Designing a minibinder for an ATP-grasp domain-containing protein

The target is an ATP-grasp domain-containing protein from Gammaproteobacteria.

Target sequence: ADMVQALAASEHQAIVAEEFVPFDREVSLVGARGKDGEIAVYPLAENVHVNGVLSLSTAIDAPELQQQAKQMLTAVAESLNYVGVLALEFFDVQGTLLVNEIAPRVHNSGHWTQQGAETCQFENHLRAVCGLPLGSTKLVRETAM

Starting binder: NIIQIVVYPESKEELERLVRKLARFLNDYFSGDDDDDDDDDDIDIDIDDDDDGDEIIIIYIIDPDGEIFEVFFFN

All structures and effects on binding described here are computed predictions, not measurements.

Design 1. What do Glu16Ile, Leu22Phe and Glu67Met do to the starting binder? Its Glu16 forms a salt bridge with target Arg127 and touches Leu132, Leu22 grazes target Leu126, and Glu67 has no steady partner. Prediction: the design scores below the start, which remains the running best. Ile16 keeps only the Leu132 contact and the other mutations add none, so the lost salt bridge is a plausible cause.

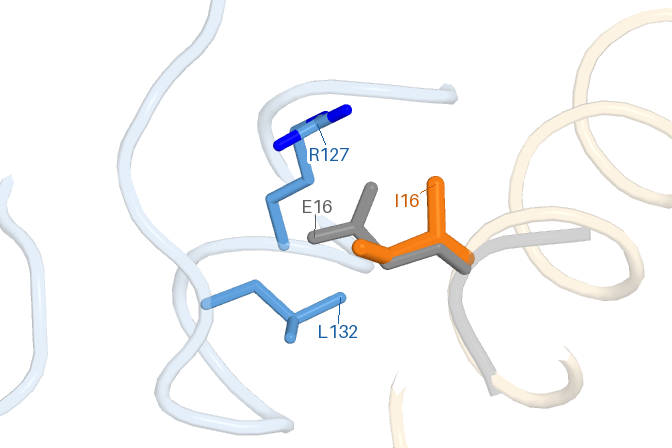
Glu16Ile beside target Arg127 and Leu132, with the old side chain gray, the new one orange and target residues blue. Here and below, any dashes link polar atoms that lie close in one sampled model; the discussion ignores those that don't recur across predictions.

Design 2. How does the binder fare with Lys12Glu, Leu26Gly and Glu67Leu? Lys12 rests on target Leu132 and Leu26 on target Phe122, while Glu67 makes no lasting contact. Prediction: it comes out far behind, with no reliable placement on the target. Glycine removes a hydrophobic side chain and may loosen the helix, though the charge reversal at position 12 could also matter.

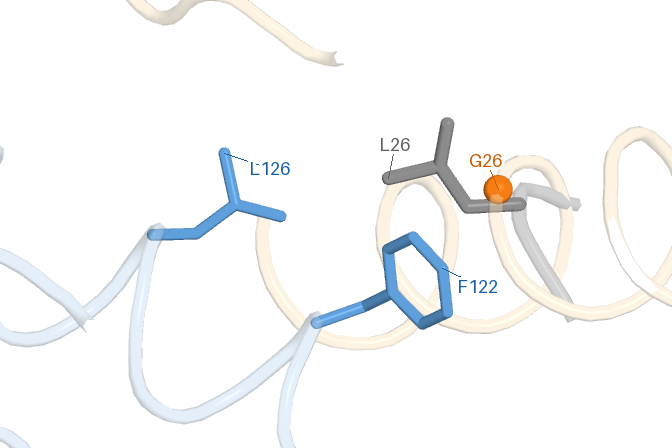
Leu26Gly near target Phe122 and Leu126.

Design 3. What about Leu26Pro, Ile59Thr and Phe74Tyr? Leu26 meets target Phe122, Ile59 brushes target Leu126, and Phe74, in a loop, lies against target Arg105. Prediction: this is a much poorer predicted binder, and its position is uncertain. Proline tends to break helices, making it the likeliest suspect.

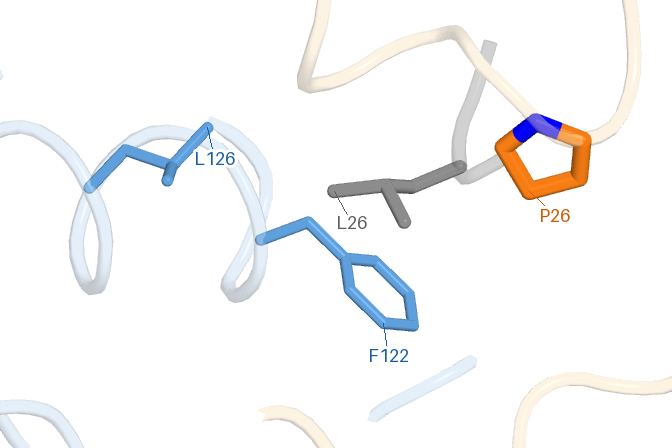
Leu26Pro near target Phe122 and Leu126.

Design 4. Do Lys12Arg, Asn27Phe and Phe74Tyr help or hurt? Lys12 touches target Leu132 and Phe74 target Arg105, while Asn27, on the helix, hydrogen-bonds to target Gln114 and touches Phe122. Prediction: the design comes out ahead and becomes the running best, carrying all three mutations forward. Arg12 and Tyr74 keep the old partners. Phe27 gives up the hydrogen bond but lies against target His111, Gln114 and Phe122. Elsewhere, binder Phe72 gains a backbone hydrogen bond to target His125, binder Val19 reaches target Glu123, and binder Glu16 leaves target Leu132. Broader aromatic packing may explain the gain, though no mutation is tested alone.

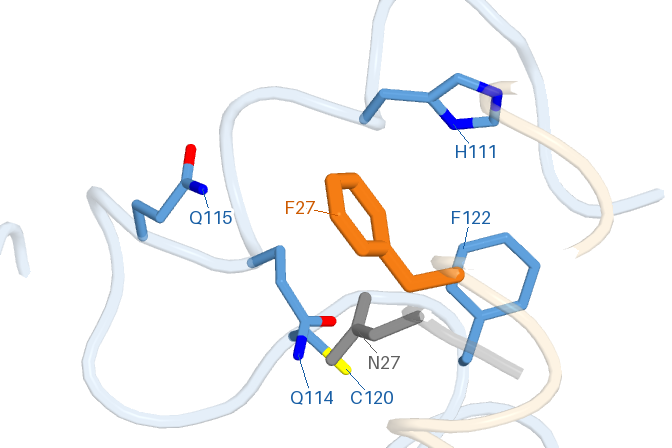
Asn27Phe among target His111, Gln114 and Phe122.

Design 5. What follows from Ala23Leu and Glu70Arg? Ala23, on the helix, sits against target Phe122 and Glu123, and Glu70, on the third strand, skims target Val129. Prediction: the pair is predicted to impair binding severely. No dependable pose emerges, perhaps because leucine needs more room than alanine's site offers.

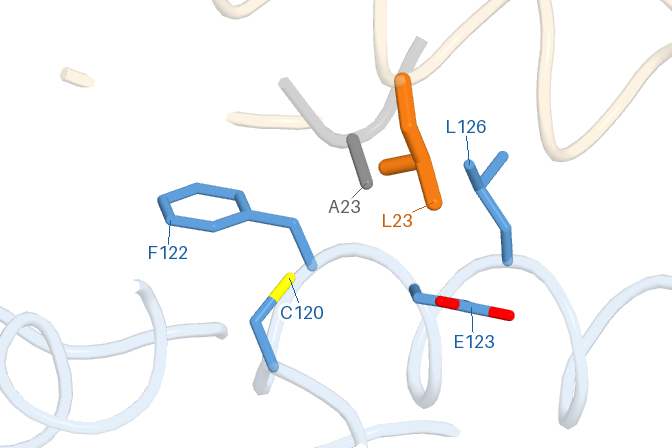
Ala23Leu beside target Cys120, Phe122 and Glu123.

Design 6. Where do Glu16Arg and Phe27Met leave the binder? Glu16 pairs with target Arg127, and Phe27 contacts target His111, Gln114 and Phe122. Prediction: the design scores below the running best. Arg16 touches target Leu132 but forms no salt bridge, and Met27 trades target His111 for Cys120. Binder Phe72 loses its hydrogen bond, while the gains include a salt bridge from binder Arg20 to target Glu123. These gains apparently fail to offset losing the acid, the ring or both.

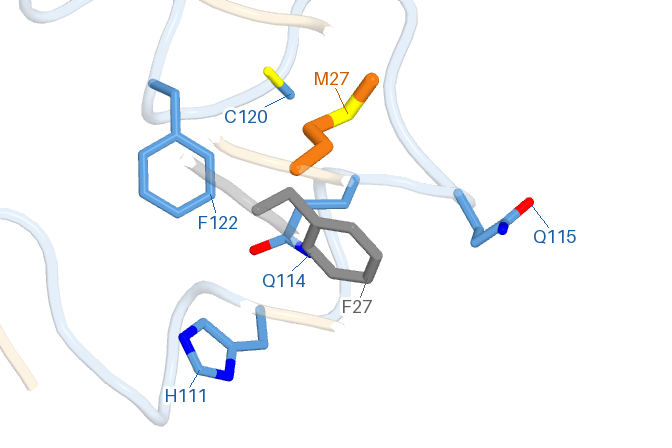
Phe27Met among target His111, Gln114, Cys120 and Phe122.

Design 7. How do Ala23Gln and Phe69Arg play out? Ala23 adjoins target Phe122 and Glu123, and Phe69, on the third strand, covers target Cys130. Prediction: the design falls far behind. The binder shifts, with Gln23 adding a hydrogen bond to target Gln114 and a contact with Cys120, while Arg69 only grazes target Lys35, Val129 and Cys130. Crowding at position 23 or lost hydrophobic packing at 69 could outweigh the new bond.

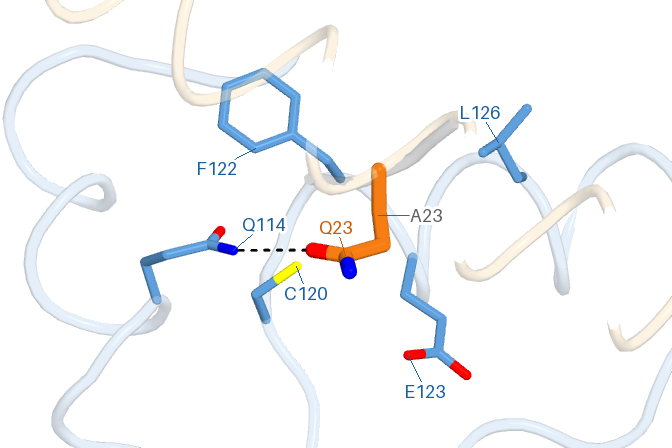
Ala23Gln with target Gln114, Cys120, Phe122 and Glu123.

Design 8. What happens with Val19Phe and Asn75Gln? Val19, on the helix, touches target Glu123 and Leu126, and the terminal Asn75 just reaches target Arg105 and Asn108. Prediction: this is a better predicted binder, and both mutations pass into the new running best. Phe19 spreads over target Leu126, Arg127 and Cys130, and Gln75 settles against target His107. Either larger side chain may help by covering surface its predecessor cannot reach.

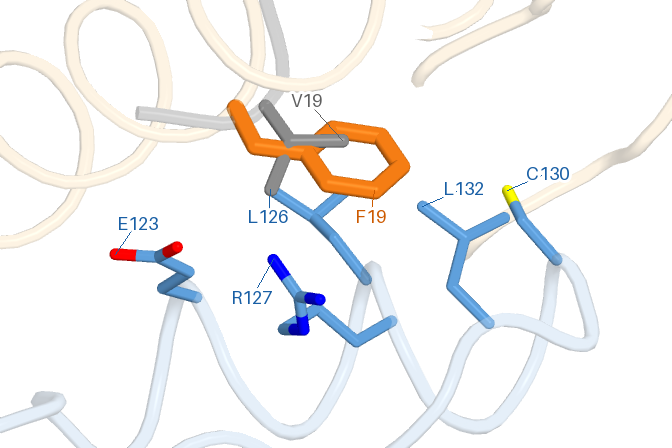
Val19Phe with target Glu123, Leu126, Arg127 and Cys130.

Design 9. What is the effect of Arg12Lys, Ala23Phe and Phe73Met? Arg12 touches target Leu132 near the similarly charged Arg127, Ala23 meets target Phe122 and Glu123, and Phe73 nestles among target Val106, Phe122, His125 and Leu126. Prediction: the design scores far below the running best and cannot be placed with confidence. A ring at position 23 may clash, and methionine may fill Phe73's site poorly.

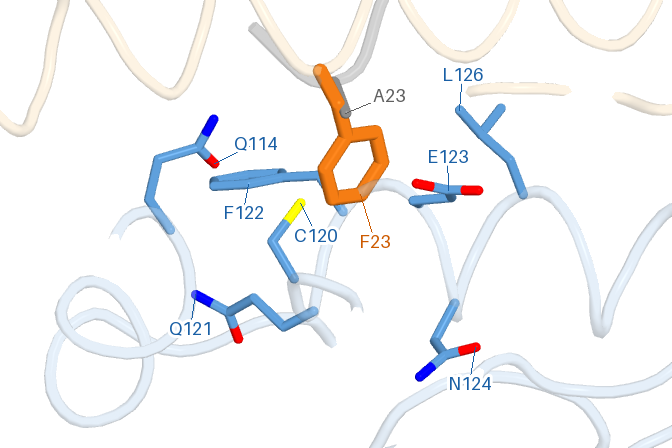
Ala23Phe, overlaid on the earlier design's pose, near target Cys120, Phe122 and Glu123.

Design 10. Which way do Ala23Ile and Tyr74Phe move the binder? Ala23 contacts target Phe122 and Glu123, and Tyr74 leans on target Arg105. Prediction: it comes out behind. Both positions keep their partners and Ile23 adds target Cys120, but binder Leu15 loses target Leu132. The extra bulk may nudge the helix, although the missing tyrosine hydroxyl could also contribute.

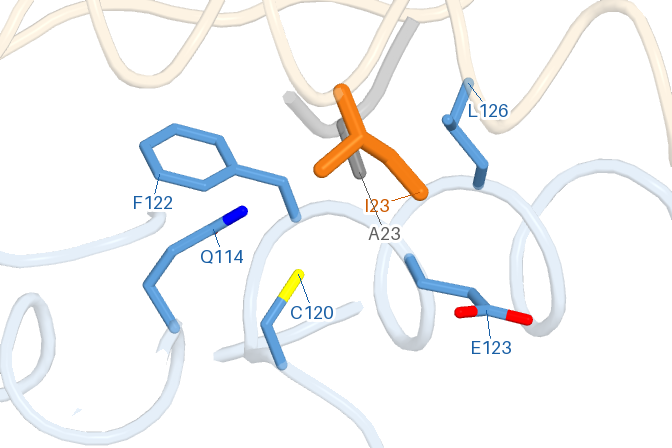
Ala23Ile beside target Cys120, Phe122 and Glu123.

Design 11. How do Arg20His, Ala23Gln and Gln75Met compare with the running best? Arg20 forms a salt bridge with target Glu123, Ala23 touches that residue and target Phe122, and Gln75 meets target His107. Prediction: they score far below it. His20 has no steady partner, Gln23 exchanges its neighbors for target Cys120 and a hydrogen bond to Gln114, and Met75 moves to target Val106 and His111. Losing the hold on Glu123 probably contributes.

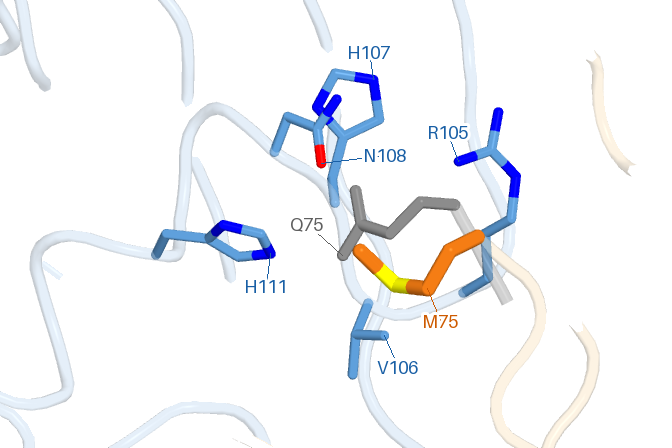
Gln75Met near target Val106, His107 and His111.

Design 12. What comes of Arg20Gln, Leu26Phe and Phe30Leu? Arg20 pairs with target Glu123, while Leu26 and Phe30 both press on target Phe122. Prediction: the result is a far poorer predicted binder, without a trustworthy pose. Glutamine cannot form the salt bridge, and swapping the two hydrophobic residues may spoil the fit around Phe122.

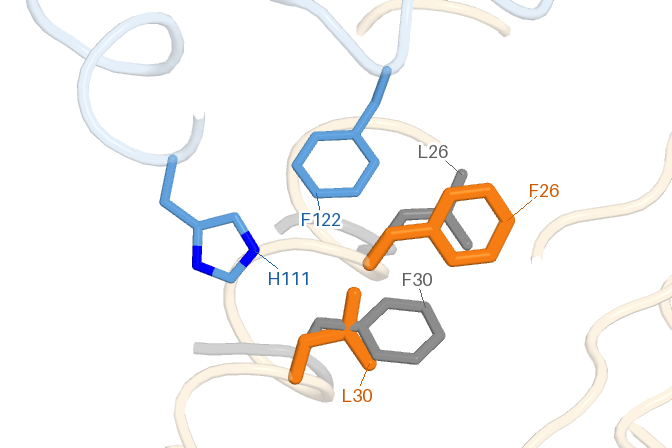
Phe30Leu and Leu26Phe near target His111 and Phe122.

Design 13. How does the binder respond to Ala23Asn, Ile59Met and Glu70Tyr? Ala23 abuts target Phe122 and Glu123, whereas Ile59 and Glu70 only brush target Leu126 and Val129, respectively. Prediction: it lands far behind, and its placement is unresolved. Enlarging position 23 is again a possible cause, but there are no contacts to confirm it.

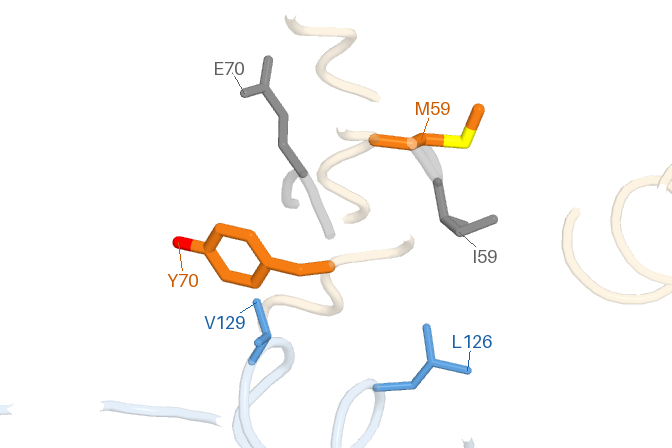
Glu70Tyr and Ile59Met, overlaid on the earlier design's pose, near target Leu126 and Val129.

Design 14. Do Phe30Leu and Tyr74Pro help or hurt? Phe30 lies against target Phe122 and Tyr74 against target Arg105. Prediction: they are expected to impair binding greatly. Leu30 still reaches Phe122, but Pro74 has no stable contact, and binder Phe72 loses its hydrogen bond to target His125. Proline may distort the neighboring backbone as well as removing the aromatic ring.

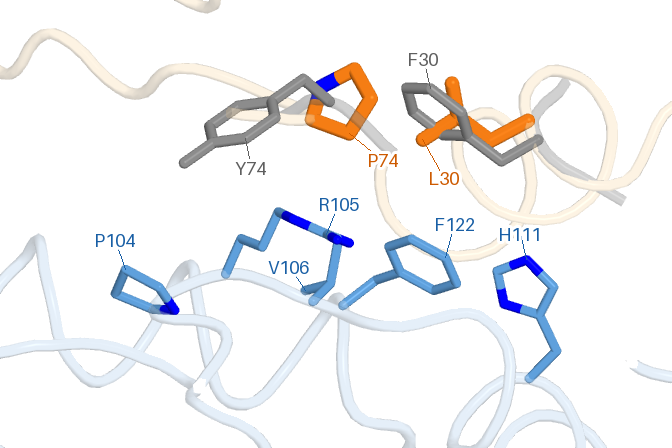
Phe30Leu and Tyr74Pro with target Arg105 and Phe122.

Design 15. What about Glu10Lys, Phe19Ile and Phe27Tyr? Glu10 has no regular partner, Phe19 covers target Leu126, Arg127 and Cys130, and Phe27 meets target His111, Gln114 and Phe122. Prediction: the design scores about level with the running best, which stays in place. Lys10 remains unengaged, Ile19 touches target Glu123 and Leu126, and Tyr27 keeps the ring's contacts, while binder Phe72 loses its hydrogen bond. Similar chemistry at positions 19 and 27 seems to be tolerated.

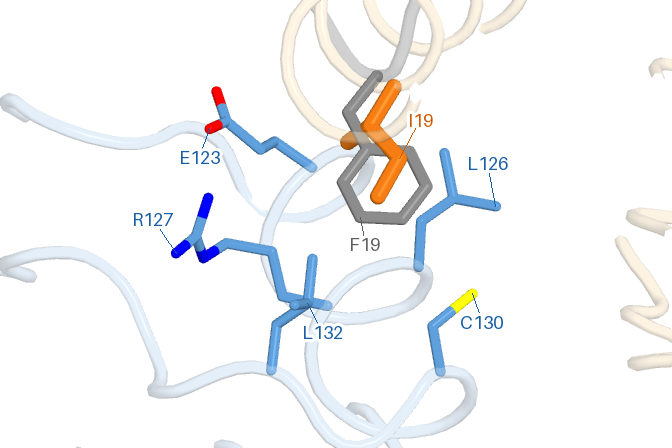
Phe19Ile with target Glu123, Leu126, Arg127 and Cys130.

Design 16. Where do Ala23Val, Ser31His and Val71Trp lead? Ala23 faces target Phe122 and Glu123, Ser31 skims target His111, and Val71 rests on target Leu126 and Val129. Prediction: the design comes out far behind, with no convincing bound arrangement. All three side chains grow, so overcrowding is a reasonable guess.

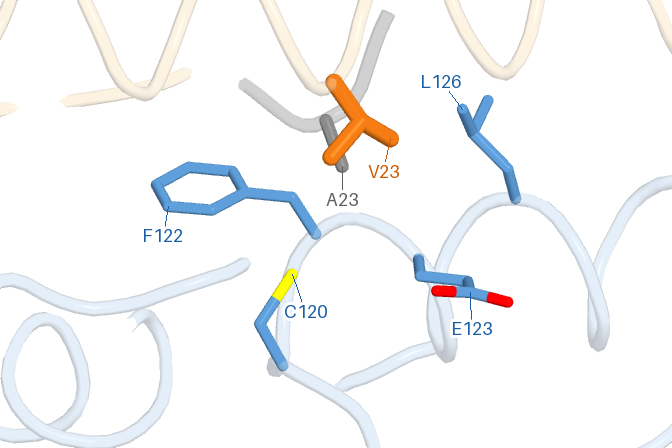
Ala23Val beside target Phe122, Glu123 and Leu126.

Design 17. What do Glu16Gln, Ala23Val and Ile61Leu bring? Glu16 pairs with target Arg127 and touches Leu132, Ala23 meets target Phe122 and Glu123, and Ile61 grazes target Leu126 and Cys130. Prediction: this is a much poorer predicted binder. Gln16 loses both partners, Val23 adds target Cys120, and Leu61 brushes only Cys130. The missing salt bridge and the bulk at position 23 may both count.

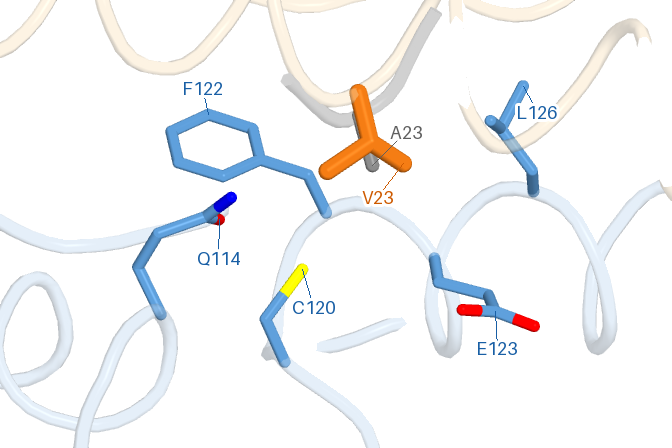
Ala23Val near target Cys120, Phe122 and Glu123.

The overall best is design 8, which carries Lys12Arg, Val19Phe, Asn27Phe, Phe74Tyr and Asn75Gln. It is a far better predicted binder than the start, with a confidently modelled interface.

Final binder: NIIQIVVYPESREELERLFRKLARFLFDYFSGDDDDDDDDDDIDIDIDDDDDGDEIIIIYIIDPDGEIFEVFFYQ

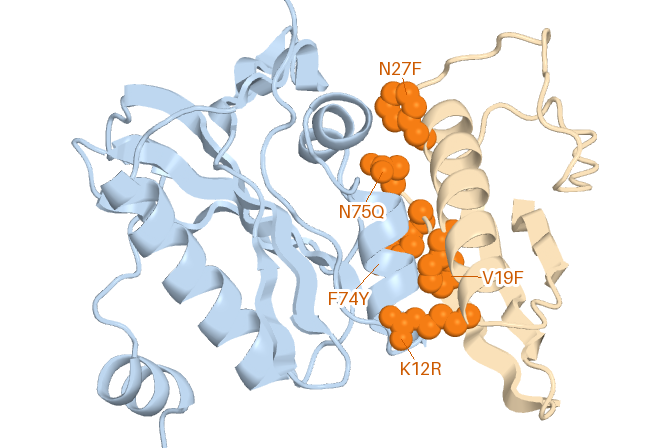
The final complex, with the target pale blue, the binder pale orange and side chains that differ from the start as orange spheres.

The predictions favor a hydrophobic face, built from a helix and a strand, over target Phe122, Leu126 and Cys130. On the binder's helix, that means an aromatic ring at position 27, Leu26 and Phe30 against target Phe122, and phenylalanine or perhaps isoleucine at 19. Binder Phe69, Val71 and Phe73 supply the strand's share, while Tyr74 and Gln75 reach target Arg105 and His107. The favored charges are an acid at binder position 16 for target Arg127 and a base at 20 for target Glu123.

The predictions disfavor removing those salt bridges, glycine or proline at binder position 26, and proline at 74. Most consistently, they favor keeping binder Ala23 small, since every design that enlarges it falls behind, even when it gains contacts. Because the mutations always come in groups, each of these preferences remains an inference.